# Nanobody replacements against a carboxymuconolactone decarboxylase-like protein

The target was a carboxymuconolactone decarboxylase-like domain-containing protein from Pseudomonadota, possibly a single domain of it. The site was a mostly helical surface that mixed nonpolar side chains with glutamates.

Target sequence: MEDLDHYEAIPEFNRLRNEVLWGDVWKQTELSLRDRSLVTCAILGALGKTSELEYHMGLGIENGLTPDELRGLVVQLAIYSGWPNGVAAAKAGLAIFKADSQKSE

Starting nanobody (VHH): DVQLVESGGGLVQPGGSLRLSCAASGFLGDVNRMGWFRQAPGKEREFIGAIRWSDGSTYYAVSEKGRFTISRDNSKNTLYLQMNSLRPEDTAVYYCAASLFSYDYYTRPGFFNYWGQGTLVTVSS

Structure prediction before any mutation:
Amino acid sequence: MEDLDHYEAIPEFNRLRNEVLWGDVWKQTELSLRDRSLVTCAILGALGKTSELEYHMGLGIENGLTPDELRGLVVQLAIYSGWPNGVAAAKAGLAIFKADSQKSE
Amino acid sequence: DVQLVESGGGLVQPGGSLRLSCAASGFLGDVNRMGWFRQAPGKEREFIGAIRWSDGSTYYAVSEKGRFTISRDNSKNTLYLQMNSLRPEDTAVYYCAASLFSYDYYTRPGFFNYWGQGTLVTVSS
């Protein structure tokens, strides 16, 4: 199943995604790309959107978040949005955390 | 944006070999990996493998069984898939894909941000 199928099935949703979400909001400078990724991850984690959180944790790394910062996010989520949301967020970031723990050389 | 165009698909006999090409163009500065998927009729897209663009290291799905090799030509921004010892079950549409994500274990289709149109490979006697 391709991740973009649901966007392509709804042309206006896809247009808003391309033109407004990525083409406008993510290019605004009030938040750096890094900070915008962290805020996005926090919202997705608090709402329990685990698949979307996994995607945005990966993007956050590319936008300048570190694995340690994402570990801190998981802890913050557990405290402020509930322990199960923290568990789900930990699982969403697991590929990142395992790779970081190995400290590839 | 990134555009990907596959070529090299076609009809091949069992036991044969085929090399697929993927020409990449557009803004590639944020692309961290490029790779190959395939989709047989009635099946979901299957990850074959990817190459990290910065250092050329490769990561393959366990199921590919060593018959397929991914390589690149940085001077032409081209990705290759060498397929050997082809079998009828290898019949599929083969897709080139590019990913913004650097971690090897990000192998599901949703972690690849740009896709080619696909090239059909038919393995038939």

All structures and outcomes described here were computed, not measured. Numbering is sequential along each chain and follows no antibody scheme.

The starting nanobody met the target mainly through CDR3, whose Phe101, Tyr103, Tyr106 and Phe111 lay against the helices. Binder Arg108 formed a salt bridge with target Glu54, while binder Ser102 and Asn32 (CDR1) hydrogen-bonded to target Glu62. Each mutant was made from, and compared with, the parent sequence, meaning the best design up to that point. All replacements were in the binder, and in CDR3 unless noted.

## Phe101Tyr/Tyr103His/Arg108Leu/Gly110Asn

Binder Phe101 rested on target Tyr55, Gly58 and Leu59, and Tyr103 on target Ile61, Ile96 and Ala99. Arg108 paired with target Glu54, and Gly110 grazed target Asp3 and Tyr55.

The four replacements were predicted to weaken binding and were dropped. The mutant could not be placed reliably on the target. Losing the salt bridge while making two packing residues more polar may have been responsible.

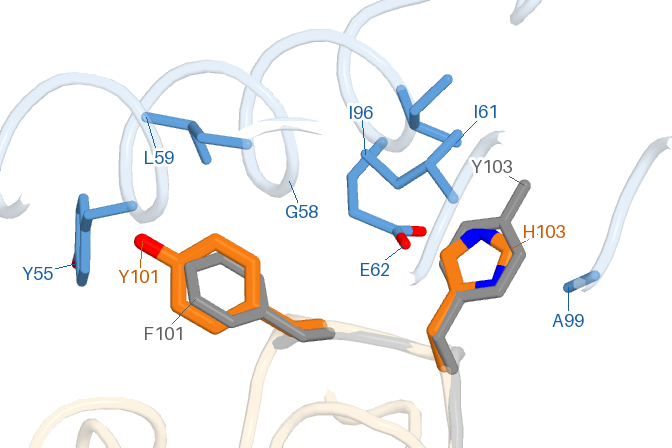
Tyr103His and Phe101Tyr on the parent's pose near target Tyr55, Leu59, Ile61 and Ile96, with old side chains gray, new ones orange and target residues blue. Throughout, dashed lines are the polar contacts of just the one model drawn; a bond that most other predictions lack is treated as absent in the text.

## Asn32Ser/Gly110Ala/Phe111Thr/Asn113His

Asn32, in CDR1, hydrogen-bonded to target Glu62, and Asn113 to target Tyr55. Phe111 covered target Glu54 and Tyr55, while neighboring Gly110 made little contact.

This mutant scored below the parent sequence, which stayed in place. Its position on the target was uncertain. Threonine probably could not cover the surface that the phenylalanine ring had, although that replacement was never tested alone.

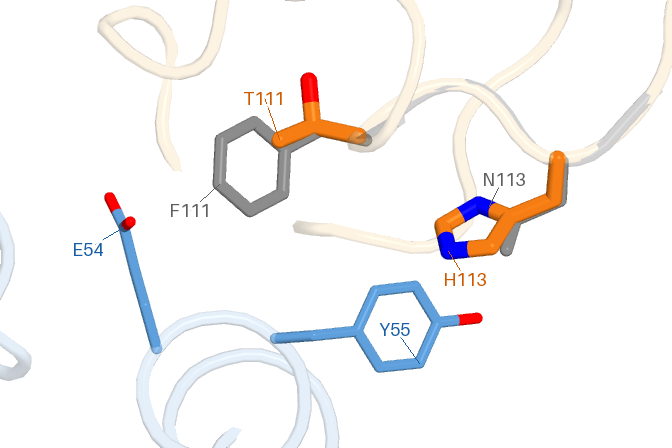
Asn113His and Phe111Thr on the parent's pose, beside target Glu54 and Tyr55.

## Tyr106Leu/Pro109Glu/Gly110Leu

Tyr106 hydrogen-bonded to the backbone of target Glu54 and lay against target Gly58, Ala95 and Ile96. Pro109 had no lasting contact, and Gly110 only brushed target Asp3 and Tyr55.

The calculation favored this mutant, and it became the parent sequence. In a shifted pose, Leu110 packed against target Glu54 and Tyr55, and binder Tyr105 took over from Tyr103 on target Ile96. Leu106 just reached target Gly58 and Ile96, and Glu109 sat near the like-charged target Asp3. The added nonpolar surface at position 110 plausibly outweighed those drawbacks.

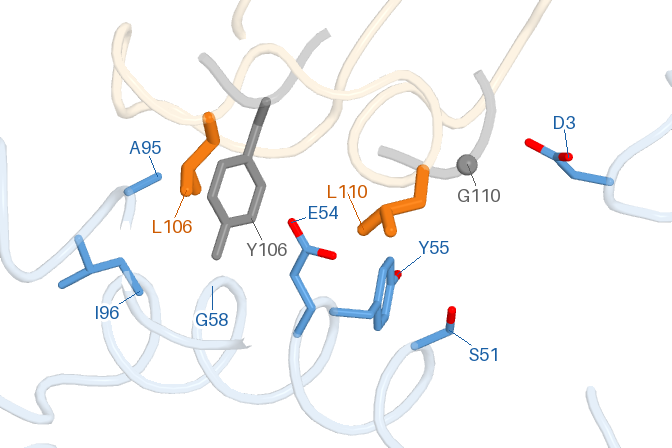
Tyr106Leu and Gly110Leu with target Glu54, Tyr55, Gly58 and Ile96.

## Ser102Lys/Tyr103Ser/Tyr105Trp/Asn113Gln

Ser102 hydrogen-bonded to target Glu62 through both backbone and side chain. Tyr103 now leaned on target Ile61 and Glu62, Tyr105 covered target Ile96 and Ala99, and Asn113 skimmed target Met1 and Tyr55.

By the model, the mutant was far less likely to bind, and it was discarded. No dependable pose emerged. Tryptophan may have been too bulky at position 105, but the four effects could not be separated.

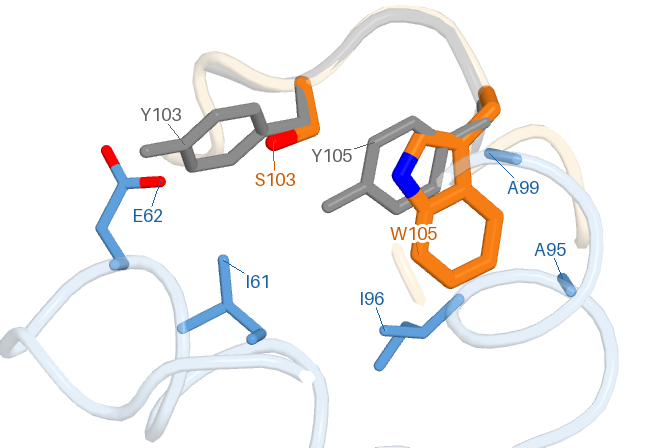
Tyr105Trp and Tyr103Ser on the parent's pose, near target Ile61, Glu62, Ile96 and Ala99.

## Gly29Ser/Tyr103Ser/Glu109Pro/Leu110Gly

Gly29, in CDR1, had no regular partner, and Tyr103 lay on target Ile61 and Glu62. Glu109, near target Asp3, and Leu110, against target Glu54 and Tyr55, both returned to their starting identities.

The combination scored far below the parent sequence and was not kept. Its pose was unresolved. A likely cost was giving up the Leu110 packing without recovering the contacts of the original Tyr106.

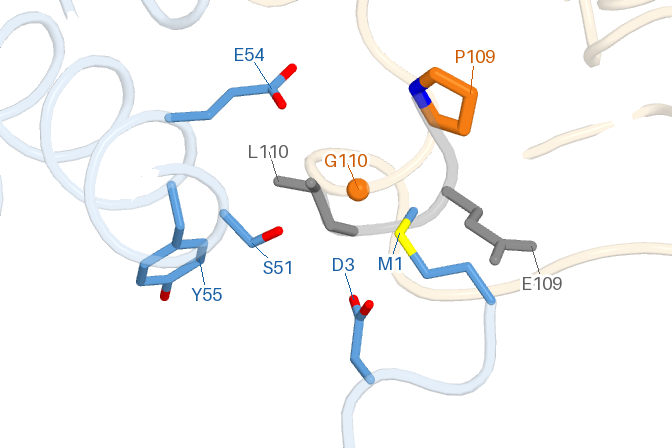
Leu110Gly and Glu109Pro with target Met1, Asp3, Glu54 and Tyr55.

## Tyr103Ser/Tyr105Leu

Two tyrosines gave way to smaller residues. Tyr103 had touched target Ile61 and Glu62, and Tyr105 had touched target Ile96 and Ala99.

The pair was predicted to strengthen binding greatly and was carried forward. The Ser103 backbone hydrogen-bonded to target Glu62, and Leu105 settled against target Pro67, Ala99 and Asp100. Binder Asp104 gained packing and a salt bridge with target Lys103, and binder Val62, in the framework, reached target Gln102. The smaller side chains probably let the loop seat more closely. Tyr103Ser had also appeared in two disfavored mutants, so its value could not be judged apart from its companions.

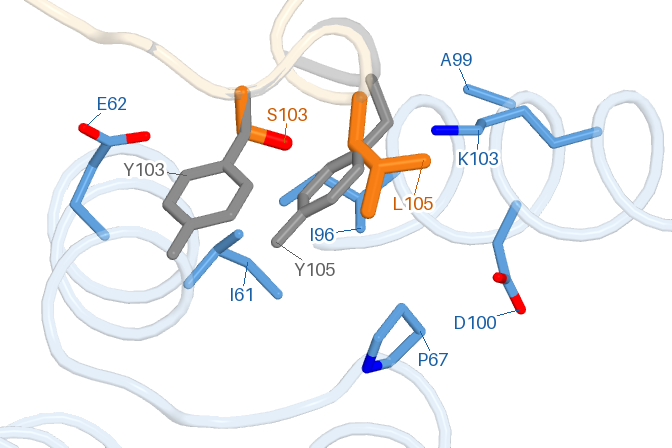
Tyr105Leu and Tyr103Ser near target Glu62, Pro67, Ala99 and Asp100, with the old binder laid onto the new pose.

## Asp104Phe/Leu110Arg/Phe112Gly

Asp104 paired with target Lys103, Leu110 covered target Glu54 and Tyr55, and Phe112 shared a backbone-to-backbone hydrogen bond with target Met1.

This mutant was strongly disfavored by the calculation and set aside, with no trustworthy structure to inspect. Arginine may have been a poor substitute for nonpolar leucine, and glycine may have loosened the base of the loop.

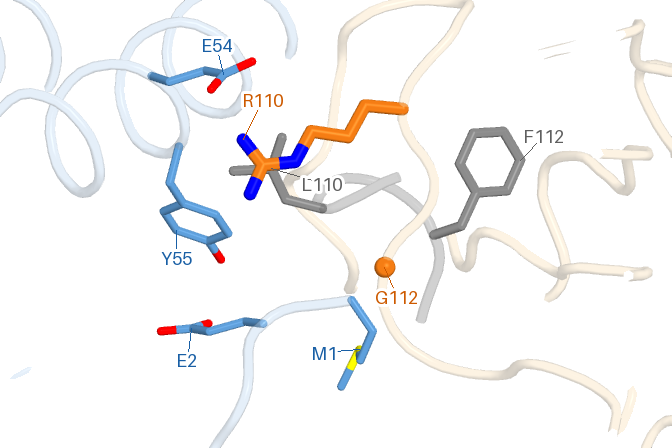
Leu110Arg and Phe112Gly on the parent's pose, near target Met1, Glu2, Glu54 and Tyr55.

## Asp104Glu/Asn113His

The first replacement lengthened the acidic side chain that paired with target Lys103. The second put a ring in place of Asn113, which by then had no persistent contact.

The mutant scored about level with the parent sequence, which was retained. Glu104 kept the packing and salt bridge, and His113 hydrogen-bonded to target Tyr55, but binder Val62 lost touch with target Gln102. The gain and loss may have offset each other.

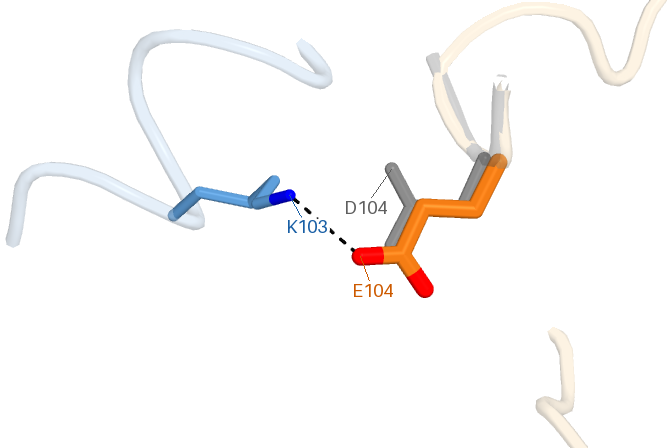
Asp104Glu beside target Lys103.

## Ser103Met/Glu109Phe

Both old residues made hydrogen bonds through their backbones, Ser103 to target Glu62 and Glu109 to the backbone of target Met1.

Predicted binding fell sharply, so neither replacement was kept. The model found no clear placement. Side-chain changes need not break backbone bonds, but these larger groups may have displaced the loop that presented them.

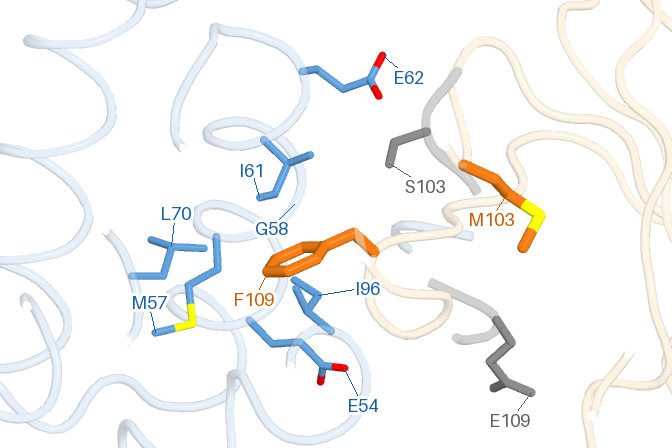
Glu109Phe and Ser103Met on the parent's pose, among target Glu54, Ile61, Glu62 and Ile96.

## Phe101Asn/Ser102Tyr/Leu110Phe/Asn113Leu

Phe101 sat against target Tyr55, Leu59 and Glu62, and Ser102 hydrogen-bonded to that same glutamate. Leu110 lay on target Glu54 and Tyr55, while Asn113 had no stable partner.

The mutant scored far below the parent sequence and was dropped. Its contacts could not be assigned. Exchanging the Phe101 ring for a small amide was a plausible cause, though the new rings at 102 and 110 could also have crowded the interface.

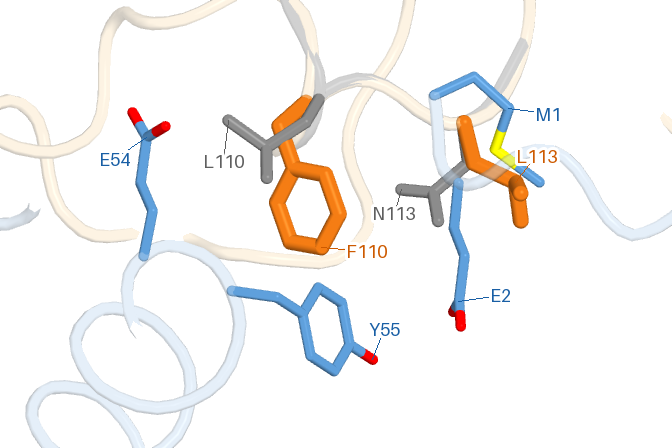
Leu110Phe and Asn113Leu on the parent's pose, near target Met1, Glu2, Glu54 and Tyr55.

## Phe101Leu/Ser103Thr

Leucine replaced the ring that lay on target Tyr55, Leu59 and Glu62. Threonine added a methyl group to Ser103, whose backbone hydrogen-bonded to target Glu62.

The model rated this mutant much less likely to bind, and the parent sequence stood. No pose was well supported. That two conservative changes cost so much suggested a tight fit, needing a flat ring at 101, an unbranched residue at 103, or both.

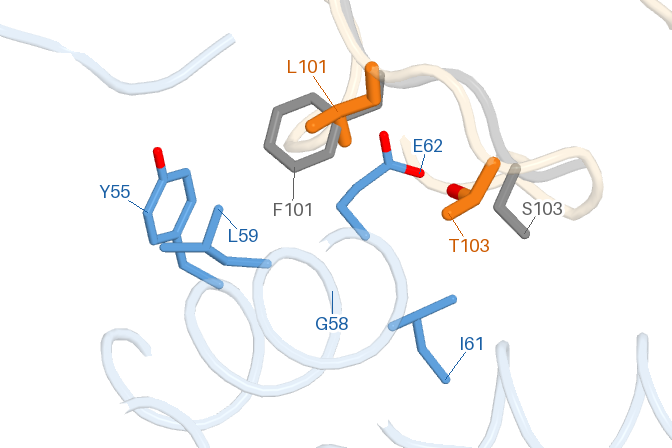
Phe101Leu and Ser103Thr on the parent's pose, with target Tyr55, Leu59, Ile61 and Glu62.

## Asp104Trp/Leu106Ser

Asp104 formed the salt bridge with target Lys103, and Leu106 had by now nestled against target Gly58, Glu62 and Ile96.

These replacements were predicted to weaken binding greatly and were rejected. The complex was too uncertain to read. Serine probably left nonpolar surface uncovered, and tryptophan may have been hard to accommodate at 104.

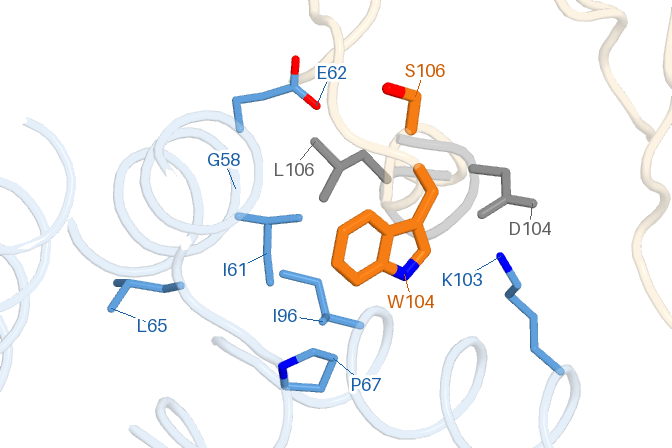
Asp104Trp and Leu106Ser on the parent's pose, near target Gly58, Glu62, Ile96 and Lys103.

## Phe101His/Leu106Asn/Leu110Val/Asn113Met

Phe101 contacted target Tyr55, Leu59 and Glu62, Leu106 met target Gly58, Glu62 and Ile96, and Leu110 covered target Glu54 and Tyr55. Asn113 lacked a consistent contact.

The calculation heavily disfavored the mutant, leaving the parent sequence unchanged. It gave no settled pose. Making three packing residues smaller or more polar at once presumably eroded the nonpolar center of the interface.

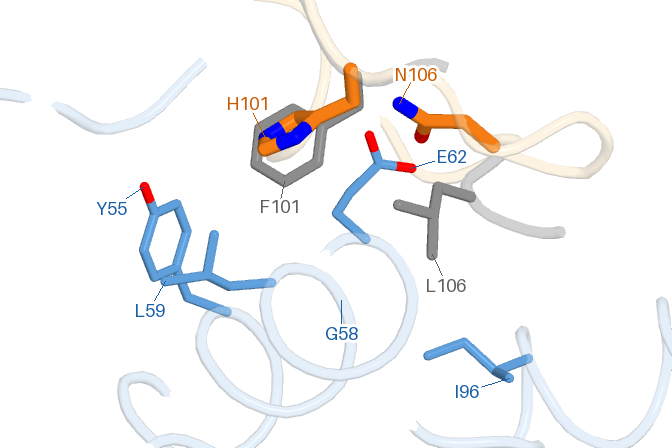
Phe101His and Leu106Asn on the parent's pose, with target Tyr55, Leu59, Glu62 and Ile96.

## Ser102Lys/Asp104Glu/Thr107Ile/Asn113His

Ser102 engaged target Glu62 with its backbone and hydroxyl, and Asp104 paired with target Lys103. Neither Thr107 nor Asn113 touched the target consistently.

This mutant scored above the parent sequence and replaced it. Lys102 kept only the backbone hydrogen bond, Glu104 and Ile107 made no lasting contact, and His113 lay against target Glu2 while hydrogen-bonding to target Tyr55. Asp104Glu/Asn113His alone had been neutral, which pointed to Ser102Lys, Thr107Ile or their interplay with that pair. Lysine's charge may have suited the acidic site, but the contacts did not fully explain the gain.

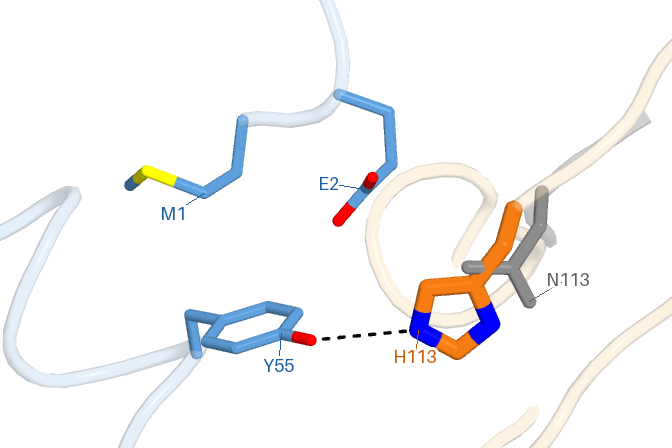
Asn113His with target Met1, Glu2 and Tyr55.

## Phe101Tyr/Leu106Phe

Phe101, against target Tyr55, Leu59 and Glu62, received a hydroxyl. Leu106, against target Gly58, Glu62 and Ile96, became aromatic.

Binding was far less likely by the model, and the pair was discarded. The mutant's placement was unreliable. Both positions faced the same target helix, where there may have been little room for extra bulk.

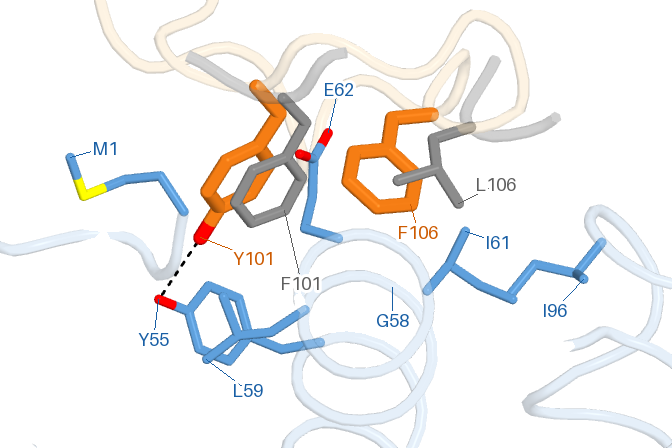
Phe101Tyr and Leu106Phe with target Tyr55, Gly58, Leu59, Glu62 and Ile96.

## Lys102Ser/Glu104Asp/Leu110Gly

Three positions returned to their starting residues. The Lys102 backbone had hydrogen-bonded to target Glu62, Glu104 had lacked a partner, and Leu110 had rested on target Glu54 and Tyr55.

The reversions were predicted to weaken binding and were not adopted. Ser102 regained its side-chain hydrogen bond, Asp104 recovered its salt bridge with target Lys103, and binder Leu105 also reached that lysine. However, Gly110 scarcely met target Tyr55, and binder Val62 left target Gln102. The restored polar contacts apparently did not make up for the missing leucine, although losing Lys102 may also have mattered.

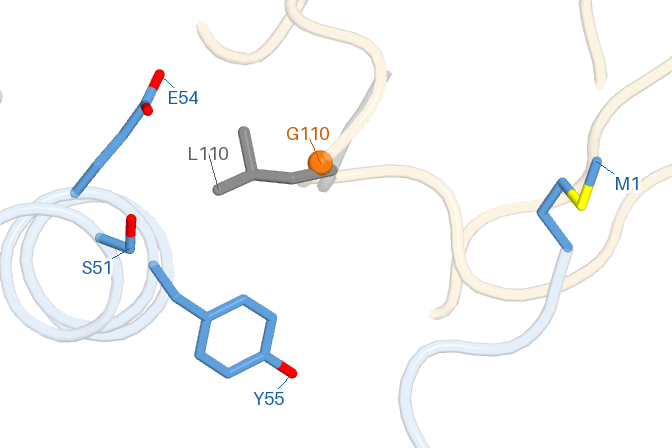
Leu110Gly with target Met1, Ser51, Glu54 and Tyr55.

## Leu100Ile/Ser103Arg/Leu106Lys

Leu100 lightly touched target Glu62, to which the Ser103 backbone hydrogen-bonded. Leu106 lay against target Gly58, Glu62 and Ile96.

The mutant scored far below the parent sequence and was dropped, with no convincing pose. Despite the nearby target glutamate, arginine was probably too large for position 103, and lysine would have carried a charge into the space that leucine had filled.

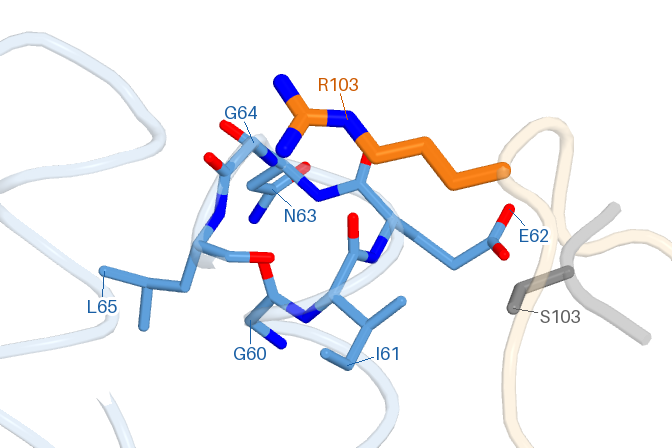
Ser103Arg on the parent's pose, beside target Ile61, Glu62, Asn63 and Leu65.

## Final design

The best design came from the Ser102Lys/Asp104Glu/Thr107Ile/Asn113His mutant, which also carried Tyr106Leu/Pro109Glu/Gly110Leu and Tyr103Ser/Tyr105Leu. It scored far above the starting nanobody, and its interface was predicted with confidence.

Final sequence: DVQLVESGGGLVQPGGSLRLSCAASGFLGDVNRMGWFRQAPGKEREFIGAIRWSDGSTYYAVSEKGRFTISRDNSKNTLYLQMNSLRPEDTAVYYCAASLFKSELLIRELFFHYWGQGTLVTVSS

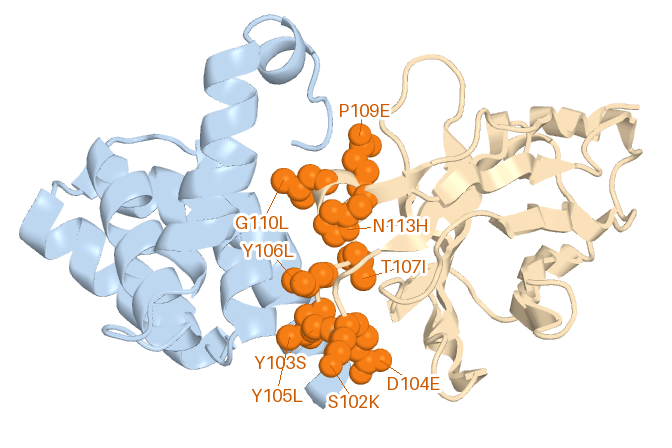
The final complex, with the target pale blue, the binder pale orange and side chains that differ from the start as orange spheres.

## What the target wants from a binder

The predictions favored a CDR3 that laid closely fitted nonpolar side chains along the target's helices. Binder Phe101 covered target Tyr55, Leu59 and Glu62, while binder Leu110 and Phe111 shared target Glu54 and Tyr55. Leucine also suited position 106, against target Gly58 and Ile96, and position 105, against target Pro67 and Ala99.

The favored polar contacts were backbone hydrogen bonds from binder 102 and 103 to target Glu62, a salt bridge from binder Arg108 to target Glu54, and a hydrogen bond from binder His113 to target Tyr55. Position 102 accepted serine or lysine, whereas the best-scoring designs kept a small serine at 103. The salt bridge to target Lys103 appeared dispensable.

The calculation disfavored mutants that replaced Phe101, enlarged Ser103, made Leu106 polar, charged or aromatic, or gave up Leu110. Every mutant combined several replacements, so these preferences were inferred from recurring patterns and not from single changes.